A binder for this site on a radical SAM core domain-containing protein has to cover a largely helical surface where nonpolar side chains lie among glutamates, lysine and arginine. Burying the nonpolar parts is generally favorable, but any charge covered along with them loses water and needs a new partner. The binder here is a nanobody (VHH). All effects on binding described below, like the structures, come from a structure prediction model, with nothing measured in a laboratory.

Target sequence: MSSIIYGPVPSWRLGRSLGVDLLTGDGKTCSFDCIYCQLGRTARRLAVRAEFVPLSALARELEGARNVPADYVTFSGMGEPTLASNLGDALRLAREVLGLPTAVLTNSSLMAREDVRRELAYADVVVAKLDAPDEQLFRRINQALPSFSLTEIVESIELFRTAYTGKLALQIMFVEANRDAARSMAAIAGKLSPDEVQINTPLRPCPVRPLTTDEIAAIREEFRMLPNVVTVYDAVRPEVVAIDVLETRRRRPET

Starting nanobody: QVQLVESGGGLVQAGGSLRLSCVVSGSISSSNIMGWYRQAPGKQRELVAAITSSGLTLYVDSVKGRFTISKDNAKKTVYLQMNSLKPEDTADYFCNLKSFSYPRYEVWGQGTQVTVSS

Residues are numbered sequentially along each chain, not by an antibody scheme. At the start, the binder's CDR2 hydrogen-bonds to target E155 through T52 and S54, and rests L56 and L58 on the neighboring surface. Binder I33 in CDR1 touches target E158 and L159, F100 in CDR3 touches target E158 and K191, and framework K64 pairs with target E114. Each step applies its swaps to the working design, the best one so far.

The first step is R104P in CDR3, where the binder's arginine hydrogen-bonds to target S193. The result is a large predicted gain, and the swap enters the working design. The proline lies against target A187 and K191, and the nanobody shifts its position. Target E155 gives up its hydrogen bonds to binder T52 and S54 and takes new ones from N32 and S53. A compact, uncharged residue probably suits the neighborhood of a lysine better than arginine does, though the repositioning may also contribute.

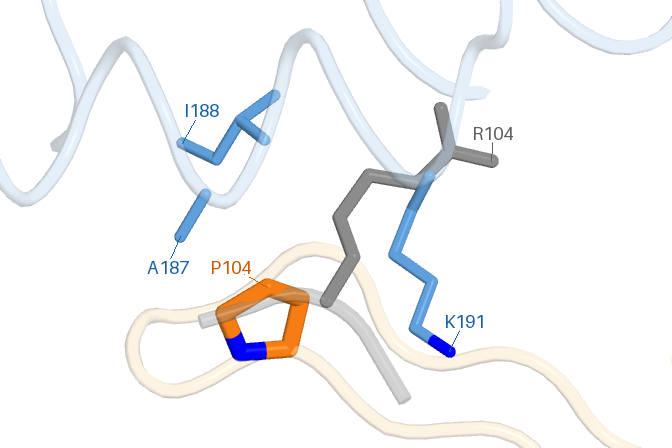
R104P beside target A187, I188 and K191, with the old binder laid onto the new pose, the old side chain in gray, the new one in orange and target residues in blue. Each close-up shows one of several predicted models, with close polar atoms joined by dashes; the text follows the consensus of the predictions, so the two can differ.

Step 2 combines K98E and P104F in CDR3. Binder K98 forms a salt bridge with target E158, and P104 touches target A187 and K191. Predicted affinity rises, and both swaps are carried forward. E98 now forms a salt bridge with target K191, although it sits near the like charge of E158, and F104 reaches target I188 as well as A187 and K191. Binder T52 and S54 recover hydrogen bonds to target E155, while S53 loses its backbone bond there and Y102 leaves target S184 and A187. The new ion pair and the broader nonpolar contact are both plausible causes, and this step cannot separate them.

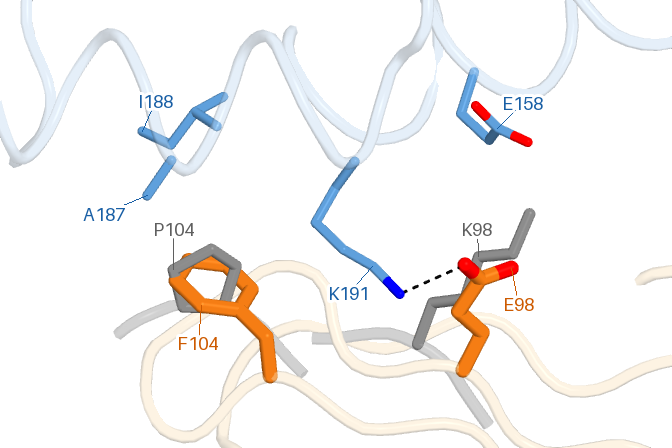
P104F and K98E with target E158, A187, I188 and K191.

Step 3 makes N32D in CDR1 and S54N in CDR2. Both original residues hydrogen-bond to target E155, N32 by way of the backbone, and S54 also touches target E152. The variant scores far below the working design and is set aside. The model cannot place it reliably, so there are no new contacts to read. An aspartate may be repelled by the target glutamate, or asparagine may be too large for the serine's place.

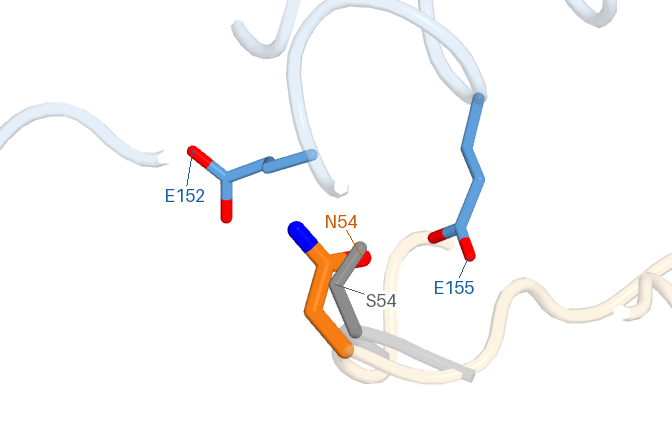
S54N near target E152 and E155, with the variant laid onto the earlier design's pose.

In step 4 the swaps are S31N and L58N. Binder S31 hydrogen-bonds to target E155, while L58 rests on target L159 and T162. The predicted effect is strongly negative, and neither swap is kept. No dependable binding arrangement emerges. An amide is probably a poor replacement for leucine against nonpolar surface, but a disturbed hydrogen bond at binder position 31 could matter as much.

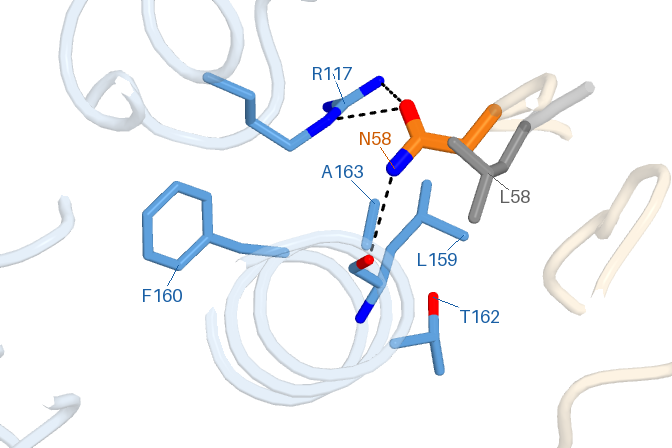
L58N with target R117, L159, F160, T162 and A163.

Step 5 is L56M, at a CDR2 leucine that lies against target A112, E152, S156 and L159. Predicted affinity is about unchanged, and the working design keeps its leucine. Methionine touches the same residues and also reaches target E155. The two side chains are nonpolar and similar in volume, which likely lets either fill this space.

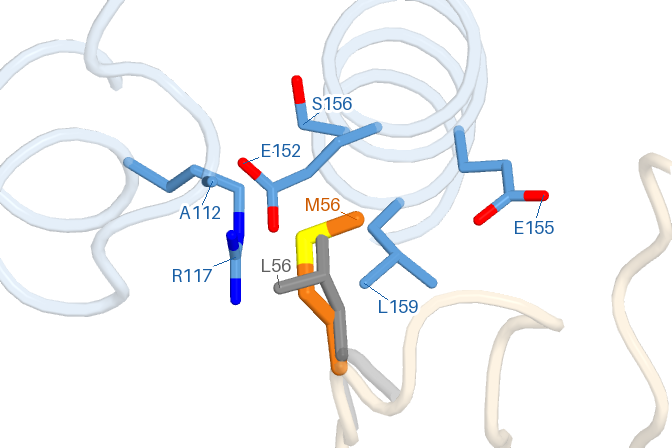
L56M among target A112, R117, E152, E155, S156 and L159.

Step 6 pairs S53H with S99E. Binder S53 hydrogen-bonds to target E155, and S99 in CDR3 only grazes target K191. This variant is expected to be a much weaker binder, so it is dropped. Its position on the target is uncertain. The histidine ring might crowd target E155, and a glutamate next to binder E98 might concentrate too much negative charge, but neither effect is isolated here.

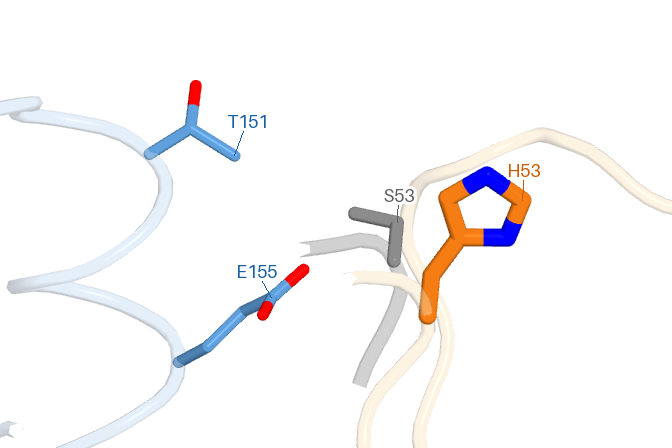
S53H beside target T151 and E155.

Step 7 applies L56D to the leucine that covers target A112, E152, S156 and L159. A large predicted loss follows, and the leucine stays. The model finds no convincing placement for the variant. Aspartate would remove nonpolar contact and put a partly buried negative charge near target E152, which could explain why it fares so differently from methionine.

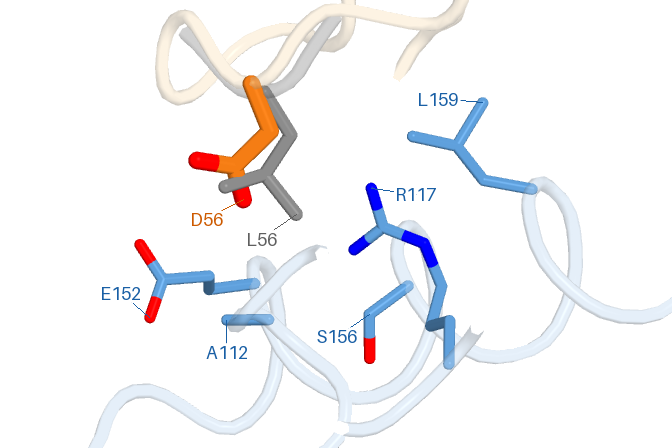
L56D among target A112, R117, E152, S156 and L159, with the variant laid onto the earlier design's pose.

Step 8 joins L56H to S99E, replacing that same leucine and the serine that brushes target K191. Predicted affinity falls sharply, and the working design stands. Again the complex is too uncertain to interpret. A polar, rigid ring may fit the leucine's space badly, but S99E could also be responsible.

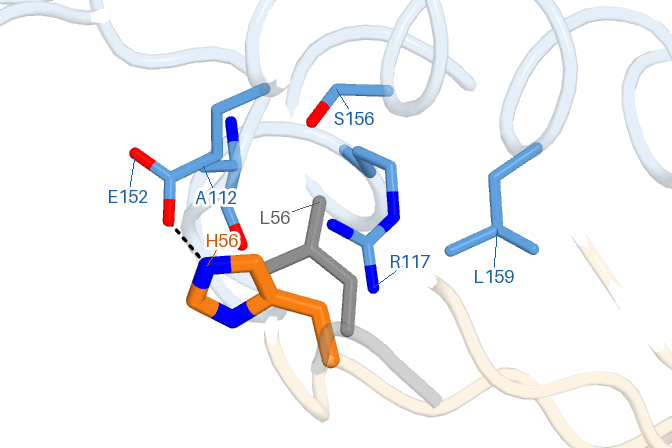
L56H with target A112, R117, E152, S156 and L159.

Step 9 is S31H alone, at the CDR1 serine that hydrogen-bonds to target E155. It scores far below the working design and is not retained. The histidine lies against target T151 and does not replace the hydrogen bond. Other contacts go too: binder N32 loses its backbone bond to target E155, I33 no longer touches that glutamate, and S54 parts from target E152. The ring seems to keep the loops from closing around the carboxylate as they do with a small hydroxyl side chain.

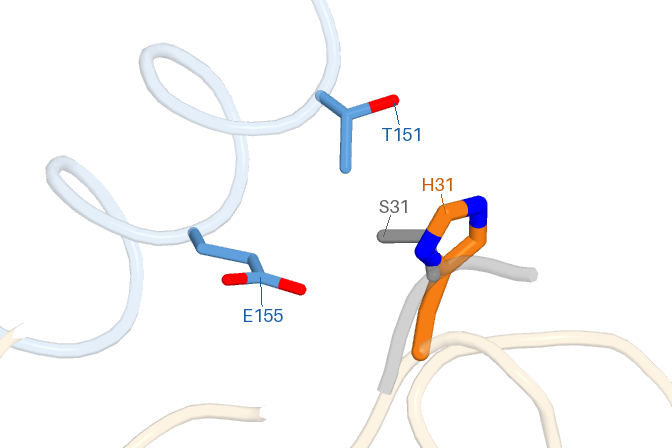
S31H near target T151 and E155.

Step 10 makes S53Y, changing a CDR2 serine that also hydrogen-bonds to target E155. The predicted loss is large, and serine remains. Tyrosine makes only glancing contact with the glutamate, and binder S31, N32 and I33 all lose their contacts with it. A new contact between framework L47 and target T162 does not compensate. Tyrosine has a hydroxyl too, but probably holds it too far from the backbone to serve here.

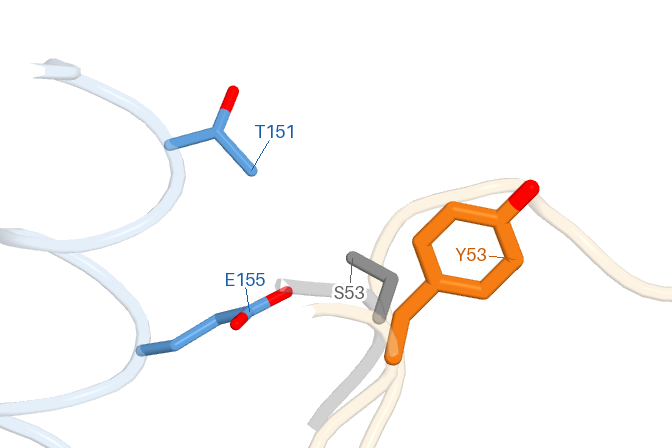
S53Y with target T151 and E155.

Step 11 brings together S54N and F100D. Binder S54 hydrogen-bonds to target E155 and touches E152, while F100 sits against target V154, E158, K191 and L192. The predicted effect is heavily negative, and both swaps are discarded. The model gives no trustworthy arrangement. Trading an aromatic ring for a carboxylate beside nonpolar residues and a glutamate is plausibly costly, although S54N, also present in step 3, may share the blame.

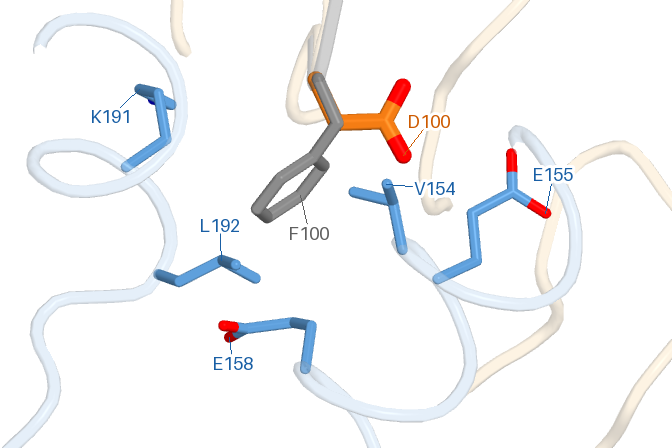
F100D among target V154, E155, E158, K191 and L192, with the variant laid onto the earlier design's pose.

Step 12 makes S54T and L56Q in CDR2, at the serine bonded to target E155 and the leucine lying on target A112, E152, S156 and L159. A far weaker binder is expected, and the working design is left as it is. The variant has no well-defined position on the target. Threonine's extra methyl could crowd the hydrogen bonds, or glutamine's amide could be unsuitable where the similarly sized but nonpolar methionine is tolerated.

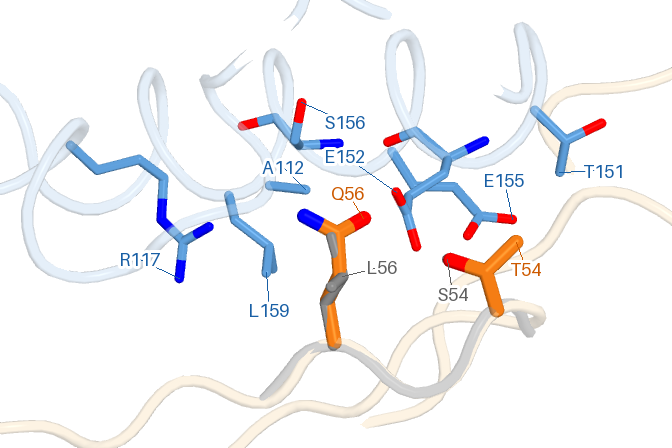
L56Q and S54T near target A112, E152, E155, S156 and L159, with the variant laid onto the earlier design's pose.

Step 13 is Y105E, at a CDR3 tyrosine in only marginal contact with target K191. The variant scores about level with the working design, which keeps the tyrosine. The glutamate likewise just skims the lysine and forms no salt bridge. This position seems too peripheral for the change in size and charge to matter.

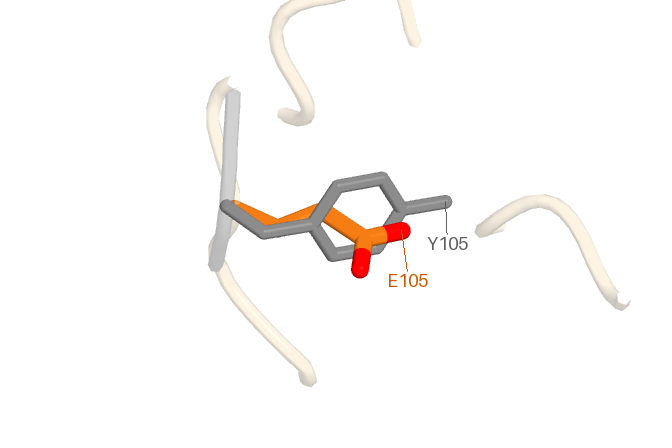
Y105E, with no target residue close enough to be drawn.

Step 14 combines S53P and L58Y. Binder S53 hydrogen-bonds to target E155, and L58 touches target L159 and T162. Predicted affinity falls steeply, so neither swap goes forward. Proline rests against the glutamate without a hydrogen bond, and tyrosine lies on target L159 and A163. As in step 10, binder S31, N32 and I33 lose their contacts with target E155 while L47 gains one with target T162. That resemblance suggests the loss of the serine contributes, and the effect of L58Y itself remains unknown.

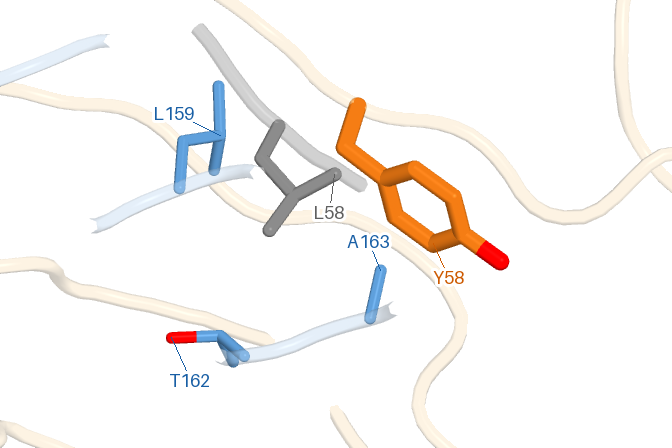
L58Y beside target L159, T162 and A163.

Step 15 is S99G, at the CDR3 serine that lightly touches target K191. The predicted effect is negative, and the serine is retained. Glycine makes similarly faint contact, but neighboring binder E98 loses its salt bridge to that lysine. Glycine's flexibility may loosen the stretch of loop that positions the glutamate.

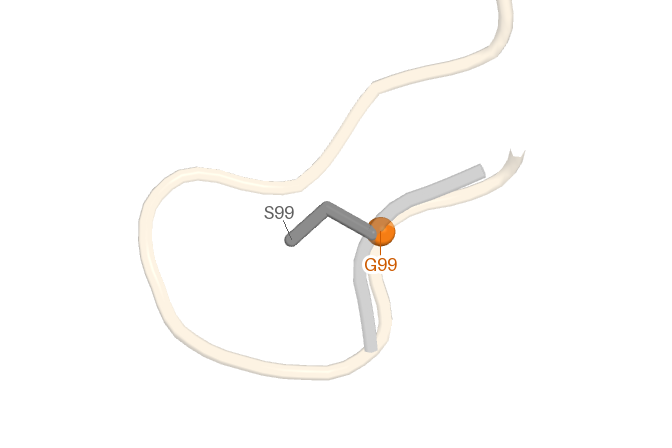
S99G, with no target residue near enough to appear.

Step 16 makes S53D, replacing the serine's hydroxyl, a hydrogen-bond partner of target E155, with a carboxylate. The outcome is a large predicted loss, and the swap is rejected. The aspartate sits close to the like-charged glutamate, and binder N32 and I33 lose their contacts with it. Repulsion probably adds to a problem shared by the other replacements at this position: none offers serine's short hydrogen-bond donor.

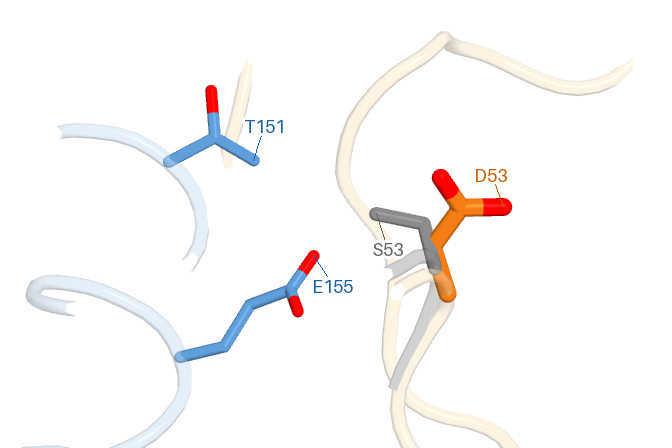
S53D near target T151 and E155.

The best design overall is the one from step 2, which differs from the start by K98E and R104F, the latter reached by way of proline. It is expected to be a much stronger binder than the starting nanobody, and its interface is predicted with confidence.

Final nanobody: QVQLVESGGGLVQAGGSLRLSCVVSGSISSSNIMGWYRQAPGKQRELVAAITSSGLTLYVDSVKGRFTISKDNAKKTVYLQMNSLKPEDTADYFCNLESFSYPFYEVWGQGTQVTVSS

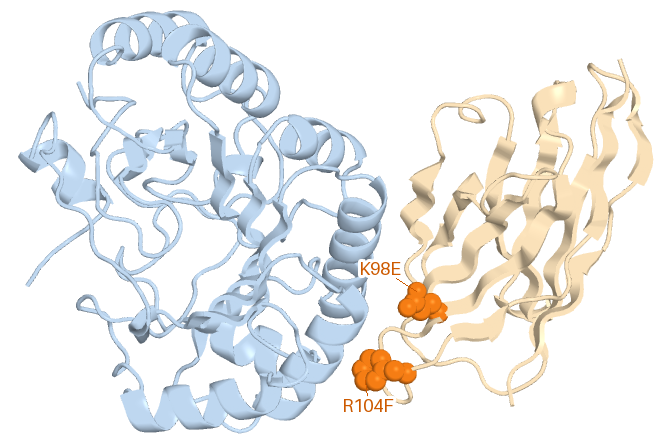
The whole final complex, with the target in pale blue, the binder in pale orange and the side chains that differ from the start, E98 and F104, as orange spheres.

The predictions favor a binder that surrounds target E155 with small hydrogen-bond donors: the hydroxyls of S31, T52, S53 and S54, supported by backbone bonds at N32 and S54. Single swaps show the value of serine at binder positions 31 and 53, whereas S54 is only ever changed in combination. Next to this cluster, binder position 56 does best with a nonpolar side chain, either leucine or methionine. Binder L58 and F100 cover further nonpolar surface, though the evidence for them also comes from paired swaps. The contacts of binder T57 with target R117 and of K64 with target E114 persist but are untested.

Around target K191, the predictions favor glutamate at binder position 98 together with phenylalanine at 104, where a nonpolar residue can rest on target A187. Serine is preferred over glycine at binder position 99, and position 105 accepts tyrosine or glutamate. The changes to avoid, on these predictions, are bulky rings or negative charge in place of the serines around target E155, and a carboxylate at binder position 56.